# Substitutions in a helical minibinder against a DUF1735 domain-containing protein

A tyrosine projecting from a β-strand marks the binding site on this DUF1735 domain-containing protein from Bacteroidales. Two helices of the starting design, a three-helix minibinder of 73 residues, meet over its ring. Nothing here has been assayed: the structures and all effects on binding are model predictions.

Target sequence: MKKLLLFILSSFMLVSCSLQSEADMSPQISFYDITINGESTTGQSGILVEDTLRMTVALQGYYHELTELVIVSEDDFVEFSFDESFQSSDWFASEITTSGTRKFIFKSGIKTCVIPIQVVGIQKKQQAVELNFSLQSQSSAKGDYNPRKIDFAFTVSEQAEE

Starting binder sequence: SDELDGMSLEQLYMVFDQLKEEPKKNIPKRAQKLILKLLVEHNKKAKTPEEELKMYKKMIRALAKEIEEEKKQ

In silico complex, binder last:
Amino acid sequence: MKKLLLFILSSFMLVSCSLQSEADMSPQISFYDITINGESTTGQSGILVEDTLRMTVALQGYYHELTELVIVSEDDFVEFSFDESFQSSDWFASEITTSGTRKFIFKSGIKTCVIPIQVVGIQKKQQAVELNFSLQSQSSAKGDYNPRKIDFAFTVSEQAEE
Amino acid sequence: SDELDGMSLEQLYMVFDQLKEEPKKNIPKRAQKLILKLLVEHNKKAKTPEEELKMYKKMIRALAKEIEEEKKQ
Repeated sequence: MKKLLLFILSSFMLVSCSLQSEADMSPQISFYDITINGESTTGQSGILVEDTLRMTVALQGYYHELTELVIVSEDDFVEFSFDESFQSSDWFASEITTSGTRKFIFKSGIKTCVIPIQVVGIQKKQQAVELNFSLQSQSSAKGDYNPRKIDFAFTVSEQAEE
Repeated sequence: SDELDGMSLEQLYMVFDQLKEEPKKNIPKRAQKLILKLLVEHNKKAKTPEEELKMYKKMIRALAKEIEEEKKQ
């Protein structure tokens, strides 16, 4: 344990940390606890029609407040929702949803948000389906770092024959 | 009293992200659940820099422990 941390600190992190100590930390999006119909999947990226993909999205602004989250889903092929346990009114000051695009404005003071989501396959698609995430914070970082944009891609296929 | 003492909050953020990305495809399931639990607790409790620093030290130690356990198999 201590040796692993010392290795990280001495070789890779100290150089990176010193260069970014006064820098604007850009926001980050991470995906955890990915399951399909309750079965854990590592590296798997496909569901059948009527399957439920679940995952937990971690949103980190670090010392910057989060300002906006945009989620785009392909609603012809999937049904996207937050898990019922997620109380969105605790985190967002406003929410606007238009044809698969969901825009959320964070309440003041929010630097970290953890959102369990679920996605149900409703129609097969020849190409991969994507969920697109765009996360903005008060960071002054430029380019592709704020807003942070990441896509989550998976296939939706037909159920196996009888 | 350990390797993380004296680090700034920005340094702890960077250590956490590097450690989290090191086993990018193979973060142990126990470590994932612990990280999520700690992040959720952070959402409910801590907003001060001191509380956030304490939380990130805790997450870093937990993640490092789980990575070491995975290597031992």

Binder helix 1 runs past the target's loop tyrosines Y62 and Y63, helix 2 crosses the target's Y32, T56 and V114, and helix 3 lies against the target's hydrophobic N-terminus. Each variant is made from, and compared with, the best design so far, called the reference. All substitutions are in the binder.

## I27G

Binder I27, in the loop after helix 1, only grazes target Y32. Replacing it with glycine is predicted to stabilize the complex, and the variant becomes the reference. G27 makes no lasting contact, but binder V15, Q18 and K24 now meet target I8, F12 and Y32, respectively, while binder K65 slips from target M1. A more flexible loop may let helix 1 settle against the target.

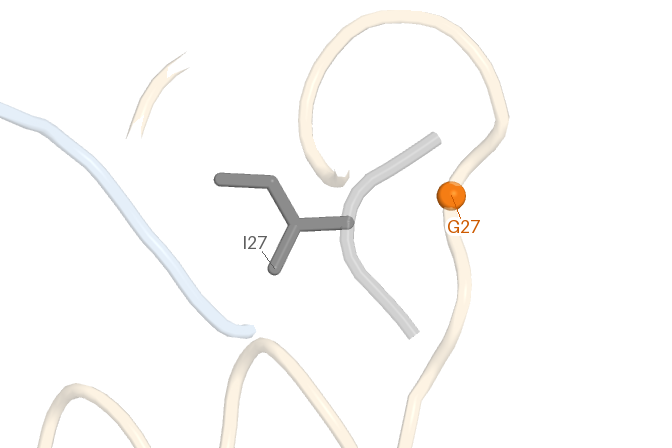
I27G, with the old binder laid onto the new pose and no target residue near enough to draw; close-ups show old side chains in gray, new ones in orange and target residues in blue. These views use one predicted model apiece and draw its polar contacts as dashes; the text follows the consensus of the predictions, so the two can differ.

## Y13M, K24Y and N43M

Binder Y13 rests against target M25, Y62 and Y63, and binder K24 against target Y32. Binder N43 touches target W91 and T112, hydrogen-bonding to the latter's backbone. Together the substitutions are predicted to be severely damaging, and the binder cannot be placed reliably. Losing the aromatic ring or the hydrogen-bonding amide could be responsible, but no single change can be blamed.

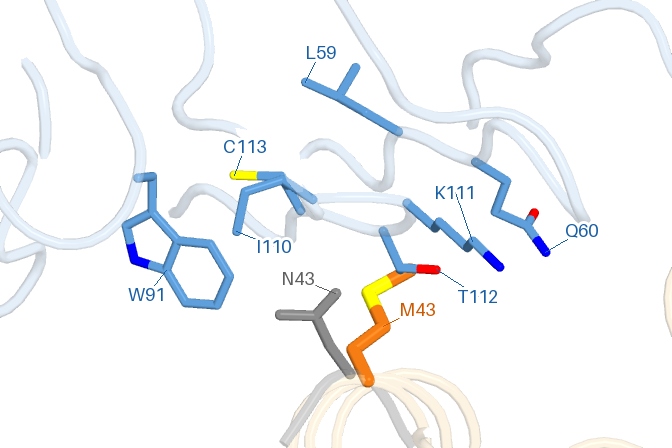
N43M, laid onto the earlier design's pose, near target W91, K111 and T112.

## K65P

Binder K65, in helix 3, has only marginal contact with target M1. Proline here is predicted to destabilize the complex greatly, and no dependable binding mode emerges. With so little contact to lose, the likely cause is structural: proline lacks the backbone NH that a helix needs.

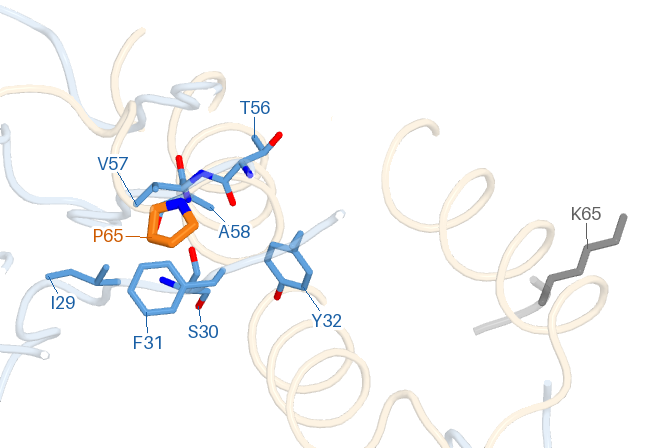
K65P, laid onto the earlier design's pose, with target F31, Y32 and T56 among the residues shown.

## E22Y

Binder E22 brushes target L4 from helix 1. Tyrosine is predicted to be tolerated, and the reference stands. The ring finds no stable partner, which suggests that added hydrophobic surface goes unused here.

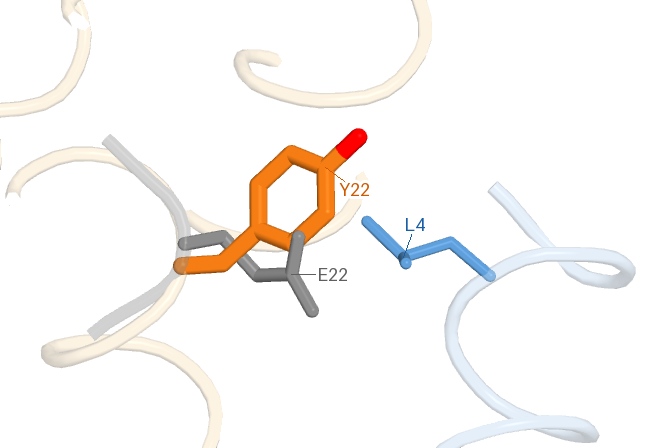
E22Y beside target L4.

## E3Y

Binder E3, in the N-terminal loop, leans on target L9. This substitution is predicted to be neutral and is not kept. Tyrosine reaches target L6 as well as L9, but binder V15 and Q18 lose their packing on the same target helix, so gain and loss may cancel.

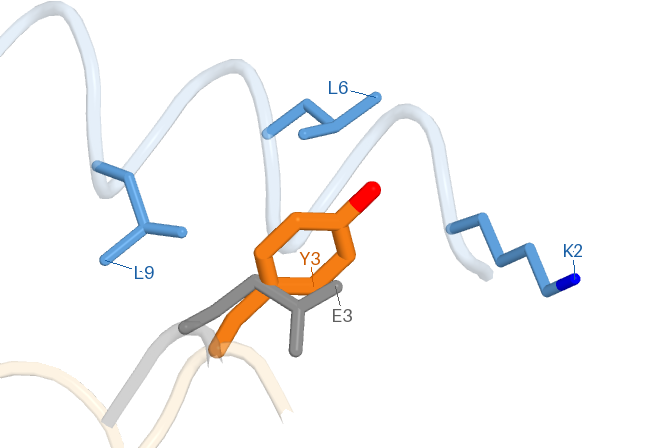
E3Y with target K2, L6 and L9.

## I35V, E52D and A64L

Binder I35 lies against target Y32, binder E52 skims target Y62, and binder A64 touches target M1. The combination is predicted to be advantageous and becomes the reference. V35 keeps the tyrosine contact, D52 remains peripheral, and L64 has no steady partner in this model. On helix 1, binder L9 and the E10 backbone engage target Y63, and binder Y13 hydrogen-bonds to the backbone of target Y62. The benefit may be an indirect repositioning that cannot be assigned to one substitution.

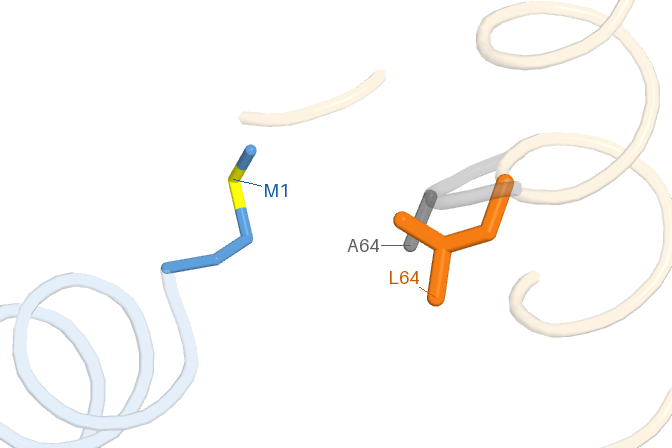
A64L near target M1.

## Q11E

Binder Q11, on helix 1, has no persistent contact with the target. Glutamate is predicted to be tolerated but is not adopted. It also lacks a partner, so the added charge probably has little to act on.

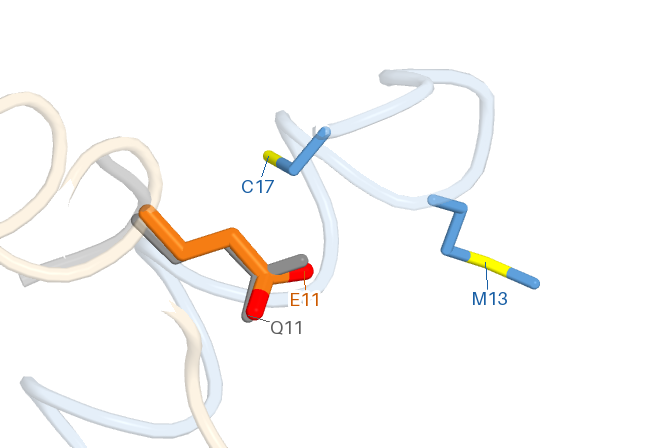
Q11E with target M13 and C17.

## E10K and P28F

Binder E10 touches target Y63 and sits close to the like charge of target E22, while binder P28 rests on target S40. The pair is predicted to stabilize the complex, and both substitutions enter the reference.

K10 hydrogen-bonds to target Q20 and the S21 backbone, lies along target E22 and M25, and preserves the backbone bond to target Y63. F28 makes no lasting contact, and the backbone of binder K20 gains a bond to target Y32. Lysine plausibly suits this acidic loop by removing repulsion and donating hydrogen bonds, although its effect is not isolated.

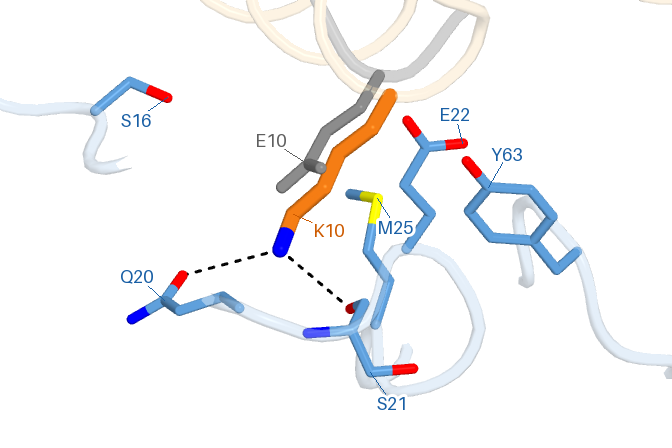
E10K among target Q20, S21, E22, M25 and Y63.

## K10E, H42F and E68K

Binder K10 holds the polar contacts just described. Binder H42 hydrogen-bonds to target T112, and binder E68 to the backbone of target M1. Changing all three is predicted to be damaging. E10 retains only target M25, F42 lies against target K111, and K68 disengages. Each position gives up hydrogen bonding, so the cost may be shared.

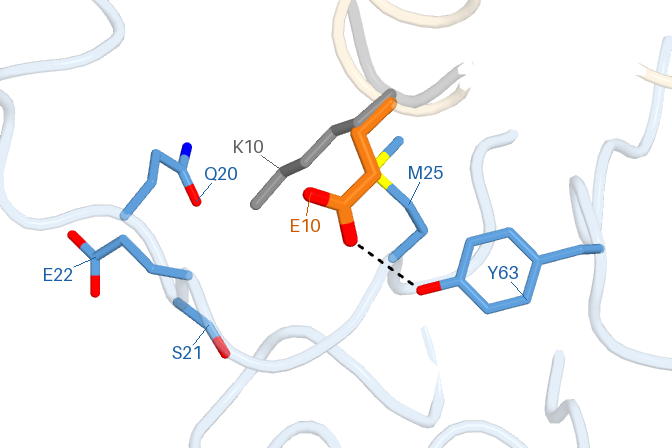
K10E with target Q20, S21, E22, M25 and Y63.

## L9Y and K65Y

Binder L9 packs against target Y63, whereas binder K65 scarcely reaches target M1. A strong destabilization of the complex is predicted for the two tyrosines. Y65 does meet target M1, but Y9 leaves target Y63, and binder K10, Y13 and K20 lose hydrogen bonds to target Y63, Y62 and S30, respectively. A poorly fitting ring at position 9 could displace helix 1, though Y65 may contribute.

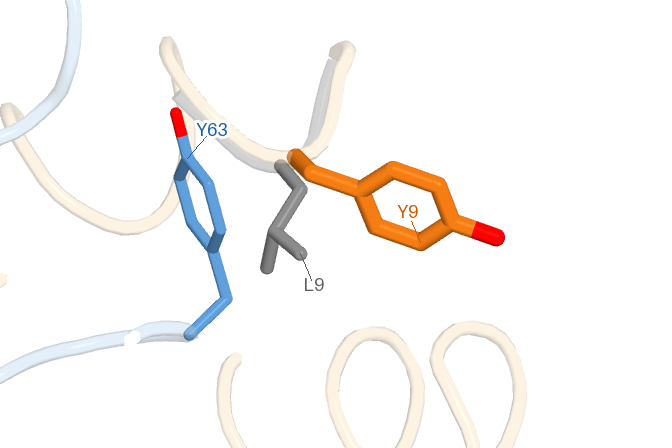
L9Y beside target Y63.

## Y13W and L36F

Binder Y13 nestles among target M25, Y62 and Y63 and bonds to the Y62 backbone. Binder L36 covers target Y32, T56 and V114. Enlarging both is predicted to be highly damaging, leaving the binder's placement uncertain. Either ring may crowd its site, and tryptophan also lacks the tyrosine hydroxyl.

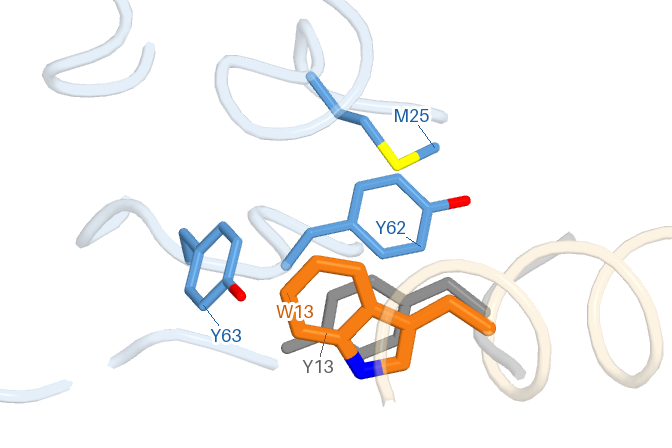
Y13W with target M25, Y62 and Y63.

## K10E and K24R

Binder K10 engages the target loop around Q20 and E22, while binder K24 lies on target Y32 and bonds to the F31 backbone. This variant is predicted to destabilize the complex markedly. E10 touches target S21 and Y63 without hydrogen bonding, R24 has no stable contact, and binder Y13 loses its bond to target Y62. The penalty exceeds that of the earlier K10E variant, hinting that arginine is a poor replacement at position 24.

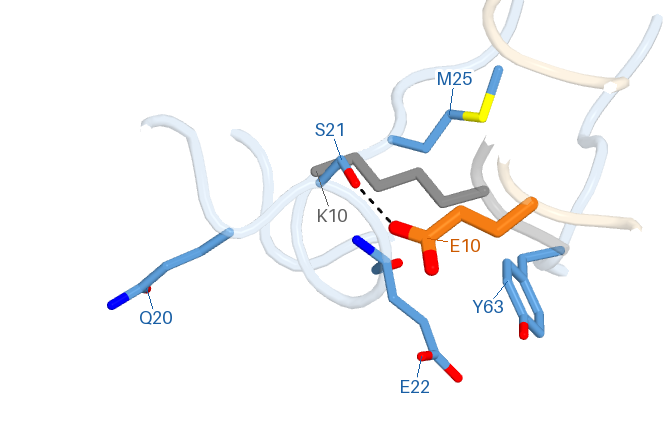
K10E near target Q20, S21, E22 and Y63.

## D17W

Binder D17, on helix 1, hydrogen-bonds to target Q60 and Y62. Tryptophan is predicted to be severely damaging. It packs against target Q28 and Y62 but makes neither bond, and binder L9, K10 and Y13 lose interactions with target Y62 and Y63. The site apparently needs a small hydrogen-bond acceptor, and the indole may push helix 1 out of position.

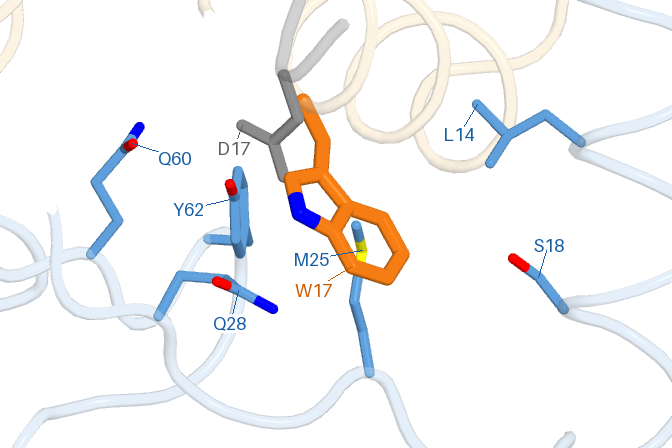
D17W with target Q28, Q60 and Y62 among the surrounding residues.

## E3M and M7Q

In the binder's N-terminal loop, E3 lightly touches target L5 and L9, and M7 rests on target L9. The two substitutions are predicted to destabilize the complex substantially, with no trustworthy arrangement of the chains. Since position 3 accepted tyrosine, loss of the hydrophobic methionine at position 7 is the likelier cause, but these few contacts hardly explain so large an effect.

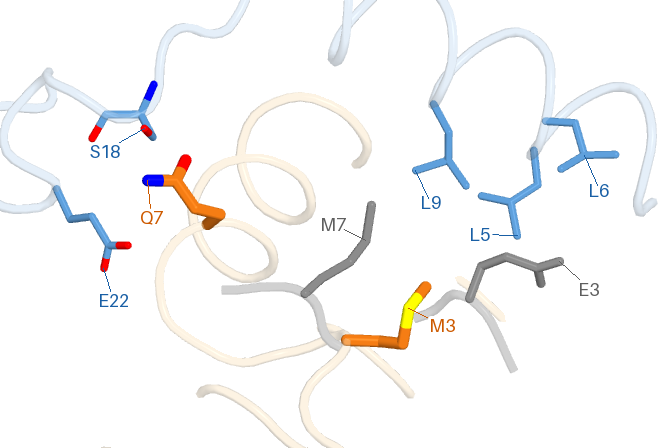
E3M and M7Q, laid onto the earlier design's pose, near target L5, L6 and L9.

## L36Y

Binder L36 extends from helix 2 onto target Y32, T56 and V114. On its own, tyrosine is predicted to be very damaging. It keeps target T56 and V114 but loses target Y32, as do binder Q32 and the backbone of binder K20. The space seems sized for leucine, consistent with the earlier variant carrying L36F.

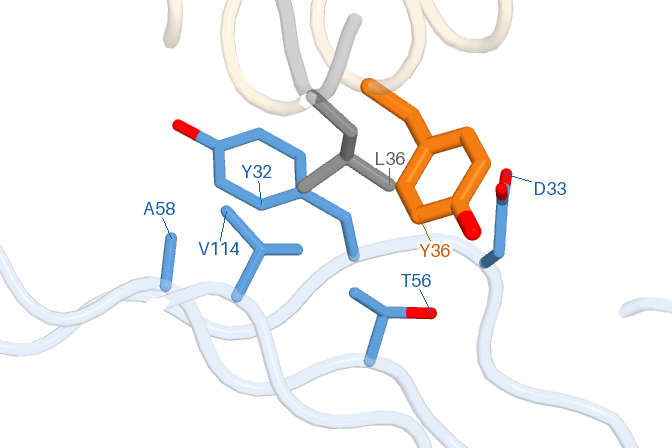
L36Y with target Y32, D33, T56, A58 and V114.

## K20R

Binder K20 hydrogen-bonds to target S30, packs on target Y32, and bonds to that tyrosine through its backbone. Arginine is predicted to be damaging. It bonds to target S30, Y32 and Q60, so the contacts do not explain the decline. The bulkier guanidinium group may simply fit less well.

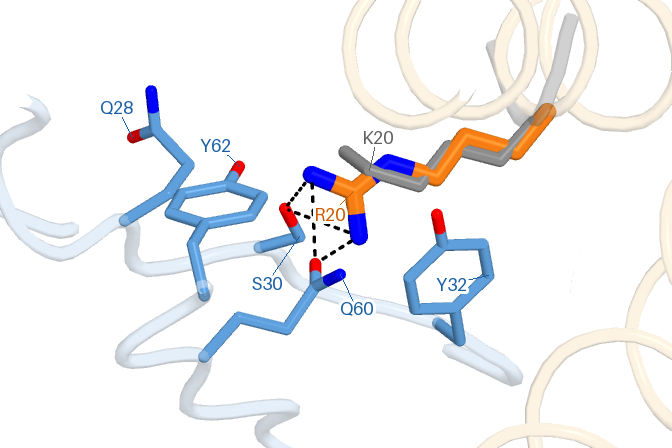
K20R among target S30, Y32, Q60 and Y62.

## K29R and K65R

Binder K29 touches target S40 from helix 2, and binder K65 sits at the fringe of target M1. Both arginines together are predicted to be tolerated, leaving the reference unchanged. R29 adds a hydrogen bond to target S40, and R65 settles on target M1. These contacts are probably too peripheral to matter much.

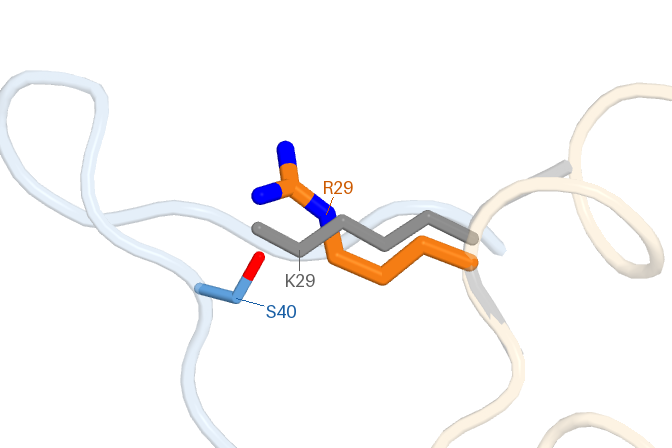
K29R beside target S40.

## E3Q, K10E and M14I

Binder E3 grazes target L5 and L9, binder K10 bonds to the target's acidic loop, and binder M14 touches target F12. The set is predicted to destabilize the complex. Q3 packs on target L5 and L9, and I14 adds target L19, but E10 keeps only target Y63, and binder Y13 loses its bond to target Y62. Every variant carrying K10E declines, which implicates that substitution, although it never appears alone.

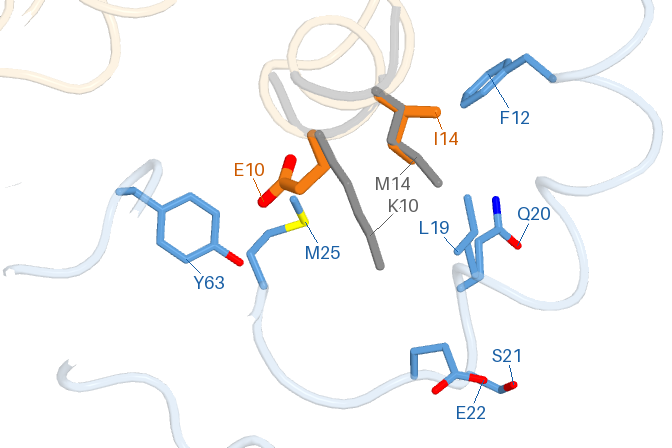
K10E and M14I with target F12, L19, Q20, E22 and Y63 among the residues drawn.

## The final design

The best design carries E10K, I27G, P28F, I35V, E52D and A64L. It is predicted to bind far better than the starting design, and its interface is modelled with confidence.

Final binder sequence: SDELDGMSLKQLYMVFDQLKEEPKKNGFKRAQKLVLKLLVEHNKKAKTPEEDLKMYKKMIRALLKEIEEEKKQ

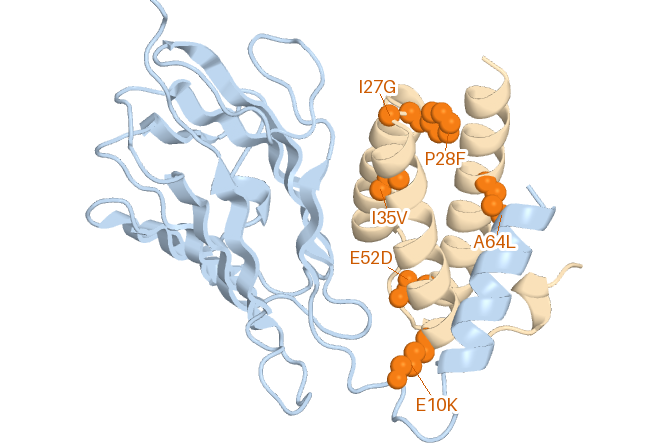
The final complex, with the target in pale blue, the binder in pale orange and side chains that differ from the start as orange spheres.

## What the target asks of a binder

On helix 1, the predictions favor lysine at position 10 beside target Q20 and E22, and a small acceptor, aspartate, at 17 for target Q60 and Y62. They also support keeping L9 and Y13 against the target's Y62–Y63 loop, though these were changed only in combinations. Around target Y32, they favor binder K20 and probably K24 over arginine, a compact leucine at 36, and flexible glycine in the loop at 27.

The modelled interface also uses the polar binder residues H42 and N43 at target T112, and the hydrophobic M7, V15, L19, L64 and I67 along the target's N-terminal segment. Binder positions 3, 11, 22 and 29 appear more permissive. The predictions argue against bulky rings at 17 and 36, an acid at 10, and proline within helix 3. Extra contacts alone are not expected to help, especially when they cost the hydrogen bonds to target Y62 and Y63.